A bulky tryptophan, the second of a back-to-back pair, sits in the long helical site of a mobilization protein from Bacteroidota. That protein, or possibly one domain of it, is our target. The binder is a 64-residue miniprotein made of two helices joined by a loop.

The target sequence: MKKSATKVNLTRRVTVRFKPEEYHKIERLFKTTTKRKISEYIRSVLLEKPVTVYTRDQSMDEGMMVLRQLKKELSAIGNNYNQAVKKLHILDQFPELKWWVQHTENQRQLVLQKTEEINRSIHQLFDQWLRE

The starting binder: DMKEILKELIEDAEKNIEITEKGIEKLSKINDEEAAKAVARLKETLTVYKTAKEAYEKYLEELE

Predicted structure:
């Protein structure tokens, strides 16, 4: 038995010259990827191998972080609003109902706004995932 | 994890729906103009919670 795999060395060298604007474009594209060397990037592209890009992965991580923060904010606002609604459950009288309506409207609007923000954020992240 | 966030949002929405429905039920028994205003506002909020929950459930189903 044995170890079957040996690393195949790269034994052929090719020298290619680019116009300055061509090289600038290649360098920009290379820097969006996880490749450590431009030669590895170039070889992967020429061999039609998958190349992982930072900006896509980083955007998804940032989107999830934003979504987590929005959920946390909605939970805090919702708890305050829910306490006001629960107060209605225990009222025997409602002489202060007009005050309740006025006092809770801002909190209600915040709940509606944050729910909309979360819906938009999820929609955007899901569209990114489905596009591959 | 998106599945985890969606499950948490669904659970929160279900809790909020229940609280809002109970508030509407109590206020609907009150014959008063301000109670009617409160019911209308709670019904609008309830619709938002239900619509959001349905959206979260659809996204979760597509991930499973």
């Amino acid at each position: 038995m044995k170890k079957s795999a040996t690393k195949v060395n790269l034994t052929r060298r090719v020298t290619v010259r680019f116009k300055p604007e061509e090289y600038h474009k290649i360098e920009r594209l290379f820097k969006t990827t996880t490749k450590r060397k431009i030669s590895e990037y170039i070889r992967s592209v020429l061999l039609e191998k998958p190349v992982t890009v930072y900006t896509r992965d980083q955007s998804m991580d940032e989107g999830m972080m934003v979504l987590r923060q929005l959920k946390k904010e909605l939970s805090a606002i919702g708890n305050n609003y829910n306490q006001a609604v629960k107060k209605l459950h225990i009222l025997d009288q409602f002489p202060e109902l007009k005050w309740w309506v006025q006092h809770t409207e801002n909190q209600r609007q915040l709940v509606l706004q944050k729910t909309e923000e979360i819906n938009r954020s999820i929609h955007q992240l899901f569209d990114q995932w489905l596009r591959e | 994890d998106m599945k985890e966030i969606l499950k948490e949002l669904i659970e929160d929405a279900e809790k909020n729906i229940e609280i809002t429905e109970k508030g509407i039920e109590k206020l609907s028994k009150i014959n008063d103009e301000e109670a009617a205003k409160a019911v209308a506002r709670l019904k609008e909020t309830l619709t938002v919670y239900k619509t959001a929950k349905e959206a979260y459930e659809k996204y979760l189903e597509e991930l499973e």

Every structure here, and every effect on binding, is a computational call rather than a measurement. Each round makes one change to the working design, the best binder so far, and the change stays only if it is predicted to improve on it.

## Round 1: Leu42→Val

Does Leu42→Val make a better binder, a worse one or an equivalent one? Equivalent, by prediction. Leucine on the binder's second helix rests against the target's Trp100, while the shorter valine only grazes Trp100 and Tyr81. New binder contacts with the target's Arg108 may make up the difference. Leucine stays.

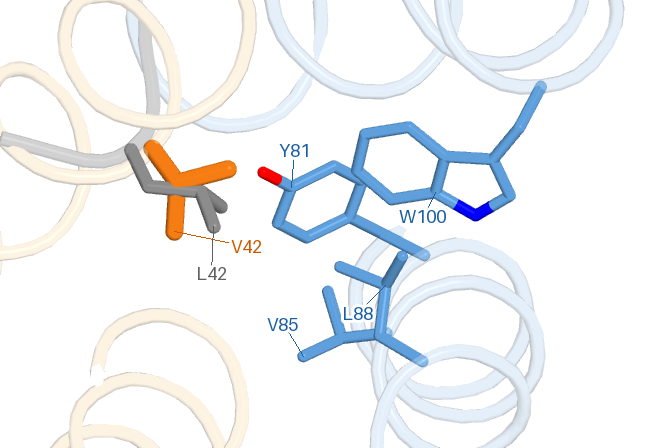
Leu42→Val beside Tyr81, Val85, Leu88 and Trp100, with the old side chain gray, the new one orange and the target's residues blue. Only one of the repeated predictions is pictured each time, with dashes for its possible hydrogen bonds; some don't hold up in repeat predictions, and the text doesn't count them.

## Round 2: Leu9→Ile

What is the impact of Leu9→Ile? Negative, the model predicts. On the first helix, leucine lies against the target's Lys71 and Ile118. Isoleucine keeps only Lys71, and the binder's Glu4 and Glu8 lose their salt bridges. Branching closer to the backbone probably spoils the reach to Ile118.

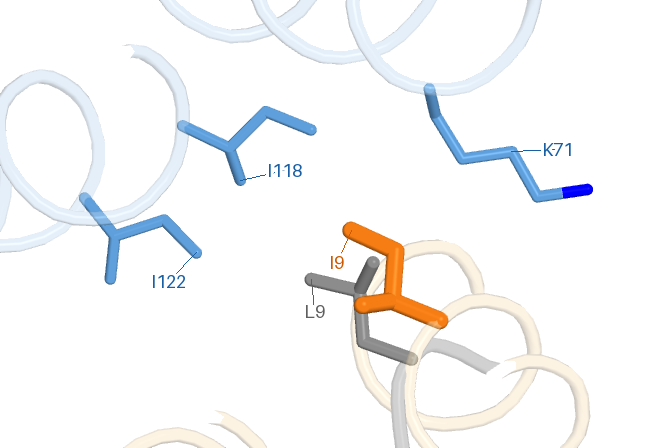
Leu9→Ile with the target's Lys71, Ile118 and Ile122.

## Round 3: Tyr56→Trp

Does the Tyr56→Trp variant gain or lose affinity? It gains predicted affinity and becomes the working design. On the second helix, tyrosine touches the target's Ile118 and Ile122 and hydrogen-bonds to Asn119. Tryptophan trades Ile122 for Thr115 and keeps the other two. Its broader ring plausibly covers this patch better while still offering a hydrogen-bond donor. The binder's Thr45 also picks up a hydrogen bond to the target's Arg108.

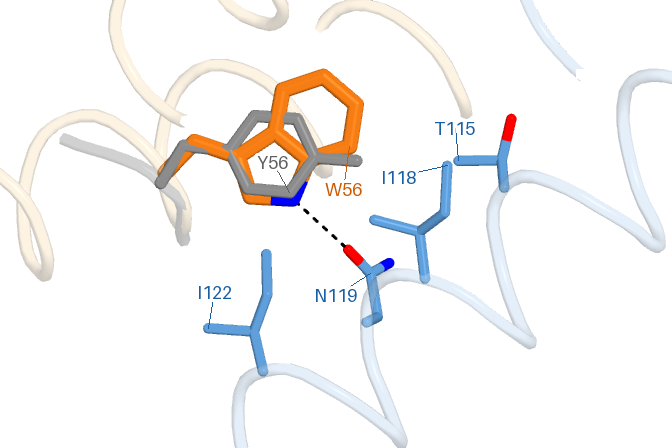
Tyr56→Trp with the target's Thr115, Ile118, Asn119 and Ile122.

## Round 4: Leu42→Tyr

Suppose Leu42→Tyr is introduced: what happens to binding? It is expected to weaken. In the working design, leucine now leans on the target's Val85. Tyrosine adds Tyr81, Trp100 and Arg108, but near the loop the binder's Leu27 and Glu34 lose the target's Leu97 and Lys98, respectively. The ring may be propping that end away.

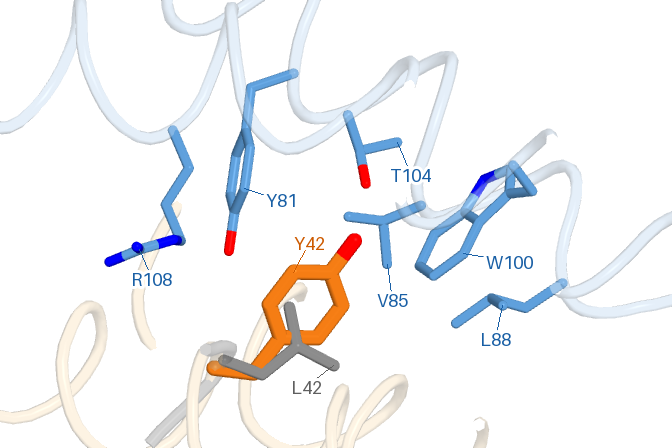
Leu42→Tyr among the target's Tyr81, Val85, Trp100 and Arg108.

## Round 5: Leu9→Phe

Is Leu9→Phe a help, a hindrance or neither? A predicted hindrance. Phenylalanine keeps the target's Lys71 and Ile118 and adds Ile122, while the binder's Met2 slips off the target's Leu125 and Phe126. With isoleucine also faring worse, this spot seems to suit leucine's particular shape.

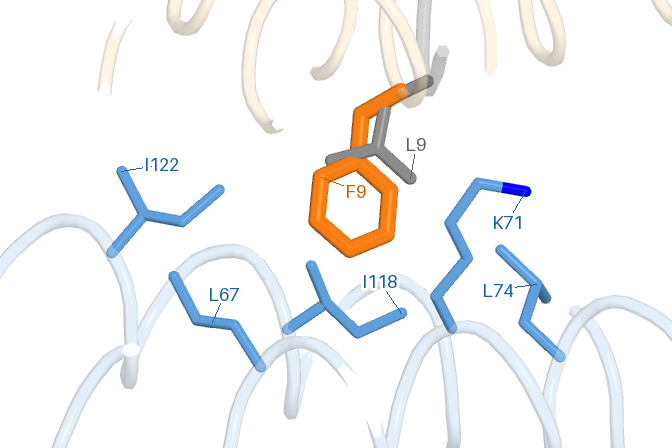
Leu9→Phe among the target's Leu67, Lys71, Leu74, Ile118 and Ile122.

## Round 6: Leu42→Phe

Is the binder better, worse or the same with Leu42→Phe? Worse, as modelled. The ring reaches beyond the target's Val85 to Trp100, Thr104 and Arg108, but the binder's Leu27 and Glu34 both lose the target's Leu97. Phenylalanine lacks tyrosine's hydroxyl, so bulk is the likelier problem for both.

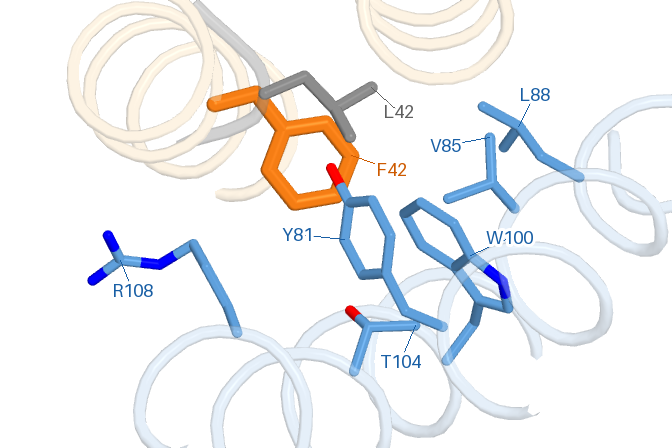
Leu42→Phe among the target's Val85, Trp100, Thr104 and Arg108.

## Round 7: Lys22→Phe

How does Lys22→Phe affect binding? The predicted effect is negative. Either side chain lies against the target's His89 from the first helix, so the ring finds no new partner. Meanwhile the binder's Lys26 loses His89, and contacts with the target's Leu97 drop away. A flexible lysine may share the histidine more easily.

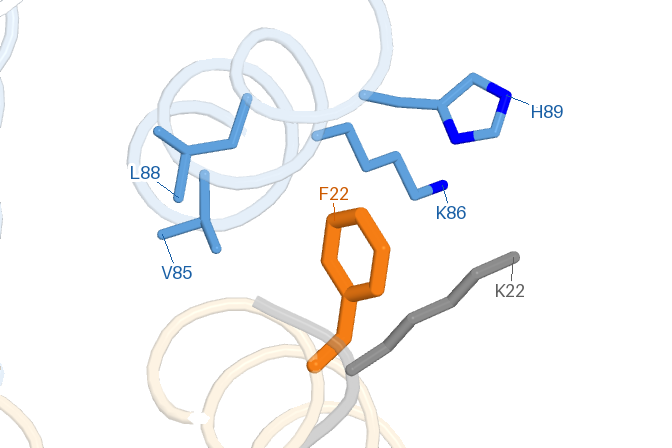
Lys22→Phe near the target's Val85, Lys86, Leu88 and His89.

## Round 8: Ile5→Thr

Does Ile5→Thr gain or lose affinity? Neither, in the prediction, so isoleucine stays. Near the start of the first helix, it touches the target's Leu67 and Arg68. The smaller, more polar threonine keeps only Leu67, which suggests that the Arg68 contact adds little.

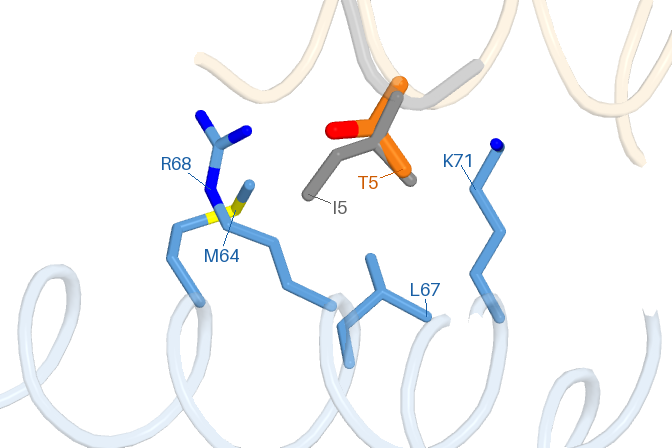
Ile5→Thr with the target's Met64, Leu67, Arg68 and Lys71.

## Round 9: Gly23→Asn

What would Gly23→Asn do to binding? It would weaken it, the model suggests. Glycine's backbone, on the first helix, hydrogen-bonds to the target's His89. Asparagine touches Val85 instead, and the binder's Ile19 loses the target's Val85 and Lys86. Having no side chain probably lets this helix lie close.

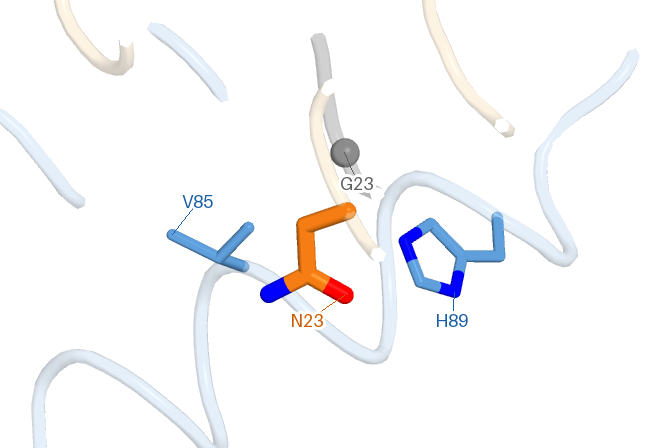
Gly23→Asn beside the target's Val85 and His89.

## Round 10: Glu44→Ala

What is the verdict on Glu44→Ala: help, hindrance or neither? A large predicted hindrance. Glutamate, midway along the second helix, forms a salt bridge with the target's Arg108, which the short, uncharged alanine scarcely reaches. The binder shifts on the target, and its Asn16 loses a hydrogen bond to the target's Asn82. The charge pair appears to act as an anchor.

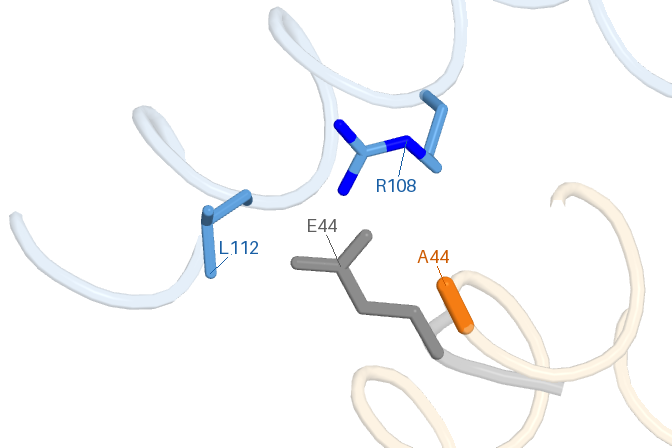
Glu44→Ala with the target's Arg108 and Leu112.

## Round 11: Arg41→Met

Does Arg41→Met leave a better, worse or equivalent binder? A worse one, by prediction. From the second helix, arginine forms a salt bridge with the target's Glu105 and touches Val101 and Arg108. Methionine lies against Val101, Thr104 and Glu105 but has no charge. Losing the bridge apparently outweighs any relief from sitting near the equally positive Arg108.

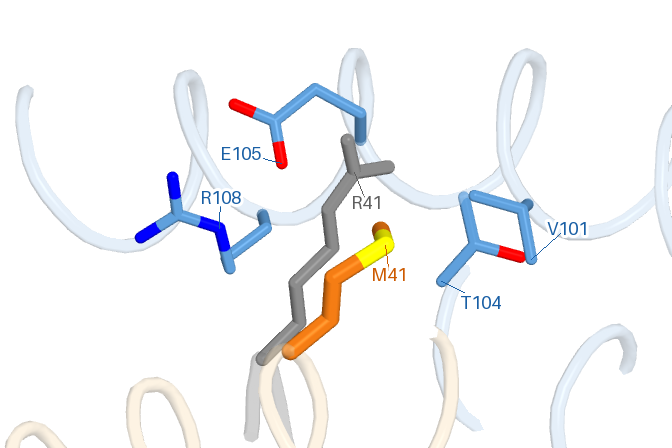
Arg41→Met with the target's Val101, Thr104, Glu105 and Arg108.

## Round 12: Glu62→Arg

How much impact does Glu62→Arg have? A negligible one is predicted, so glutamate stays. At the far end of the second helix, it just brushes the target's Phe126, whereas arginine settles against the ring. Charge seems to matter little at this edge.

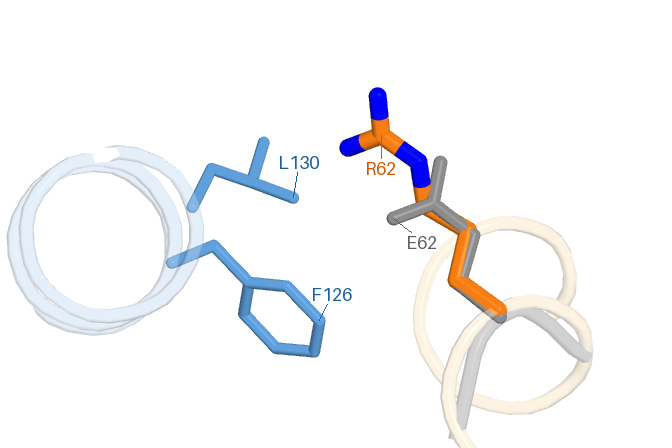
Glu62→Arg near the target's Phe126 and Leu130.

## Round 13: Ile19→Val

Is affinity gained or lost with Ile19→Val? Lost, in the model. Both residues meet the target's Asn82, Val85 and Lys86 from the first helix, but the backbone hydrogen bond to His89 disappears with valine. Being one carbon shorter, it may fill the space less snugly.

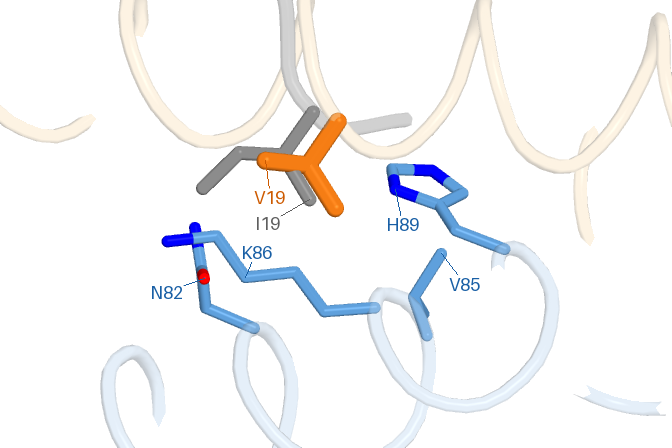
Ile19→Val against the target's Asn82, Val85, Lys86 and His89.

## Round 14: Glu44→Thr

Suppose the binder carries Glu44→Thr: what happens? Predicted binding weakens sharply. The salt bridge to the target's Arg108 goes, and threonine makes only glancing contact. As with alanine, the binder's Asn16 loses the target's Asn82. A short polar group appears to be no substitute for glutamate's reach and charge.

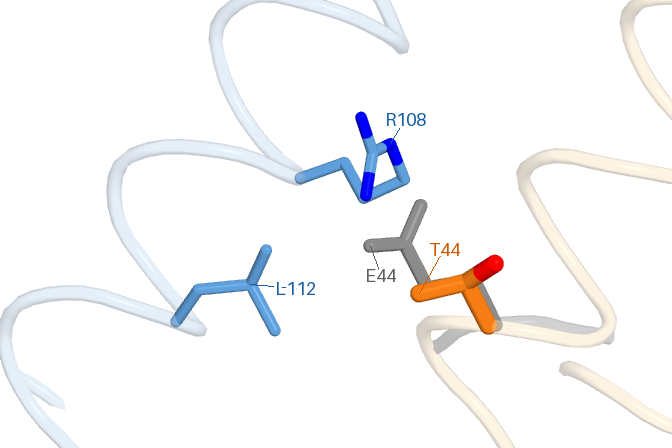
Glu44→Thr with the target's Arg108 and Leu112.

## Round 15: Glu34→Tyr

Does Glu34→Tyr help, hinder or do neither? It is predicted to help, and it joins the working design. At the start of the second helix, glutamate rests on the target's Leu97 and Lys98 without forming a salt bridge. Tyrosine keeps both and adds Val101, which the binder's Lys37 now touches too. This largely nonpolar patch probably suits a ring better than a charge.

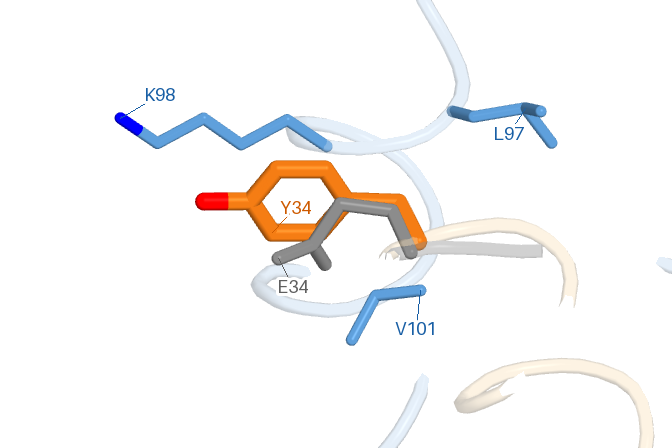
Glu34→Tyr against the target's Leu97, Lys98 and Val101.

## Round 16: Asn16→Ser

Is Asn16→Ser better, worse or equivalent? Better, by prediction, and it is carried forward. Both side chains hydrogen-bond to the target's Asn82 from the middle of the first helix. Serine does so with less bulk, but the unchanged contacts do not explain the gain.

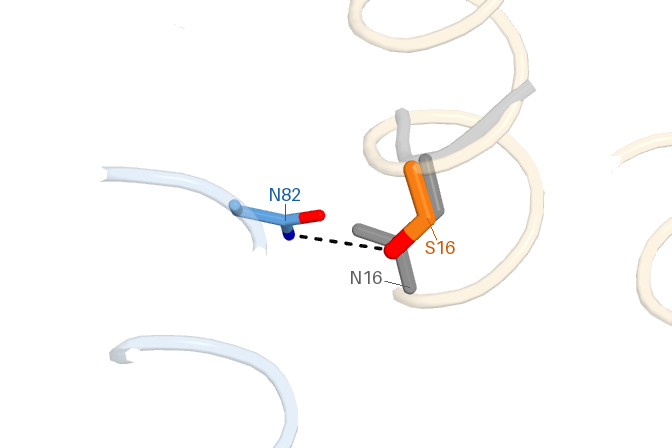
Asn16→Ser beside the target's Asn82.

## Round 17: Ala55→Leu

What is the effect of Ala55→Leu? Negligible, as computed, so alanine stays. Alanine on the second helix has no lasting contact with the target, while leucine reaches its Asn119. A greasy side chain against a polar amide presumably earns little.

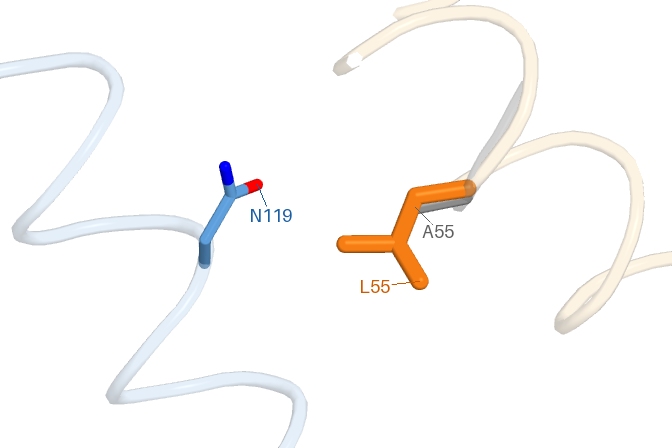
Ala55→Leu beside the target's Asn119.

## Round 18: Arg41→Lys

Does Arg41→Lys gain or lose affinity? The prediction is neither, and arginine stays. Lysine gives up arginine's backbone hydrogen bonds with the target's Val101 and Arg108 but keeps the Glu105 salt bridge. Together with the methionine result, this points to positive charge as the feature that counts.

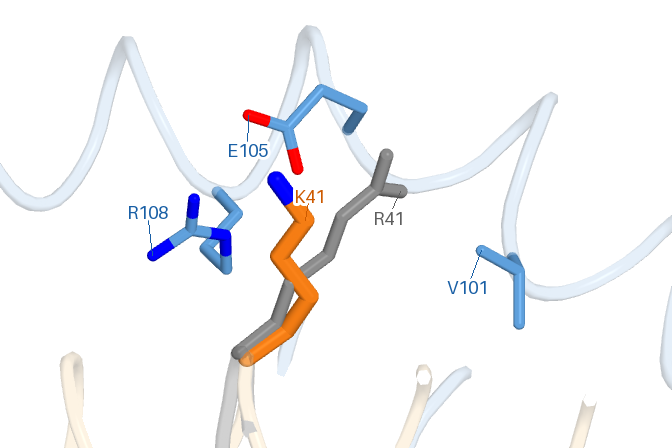
Arg41→Lys with the target's Val101, Glu105 and Arg108.

## What this target wants

The best design combines Tyr56→Trp, Glu34→Tyr and Asn16→Ser. It is predicted to bind far better than the starting binder, with a confidently modelled interface.

Its sequence: DMKEILKELIEDAEKSIEITEKGIEKLSKINDEYAAKAVARLKETLTVYKTAKEAWEKYLEELE

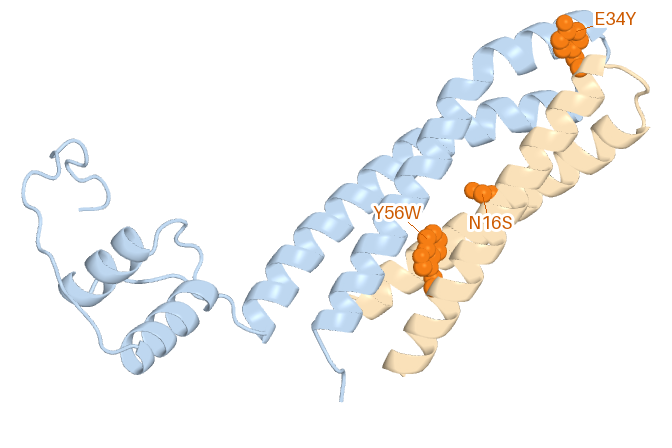
The final complex, with the target pale blue, the binder pale orange and the side chains that differ from the start as orange spheres.

Above all, the predictions favor glutamate at binder position 44, facing the target's Arg108. Next to it they favor arginine or lysine at 41, facing the target's Glu105. They reward aromatic rings in two places: tyrosine at 34 over the target's Leu97, Lys98 and Val101, and tryptophan at 56 over its Thr115, Ile118 and Asn119.

Elsewhere, fit seems to matter more than size. The models prefer the binder's Leu9 against the target's Ile118, Ser16 bonded to its Asn82, Ile19 on its Val85, and Gly23 close to its His89. Position 42 takes leucine or valine, and positions 5, 55 and 62 tolerate the substitutions tried.

The predictions argue against removing the charge at 41 or 44, reshaping Leu9, shortening Ile19, giving position 23 a side chain like asparagine's, and placing rings at 9, 22 or 42, even where a ring touches more of the target.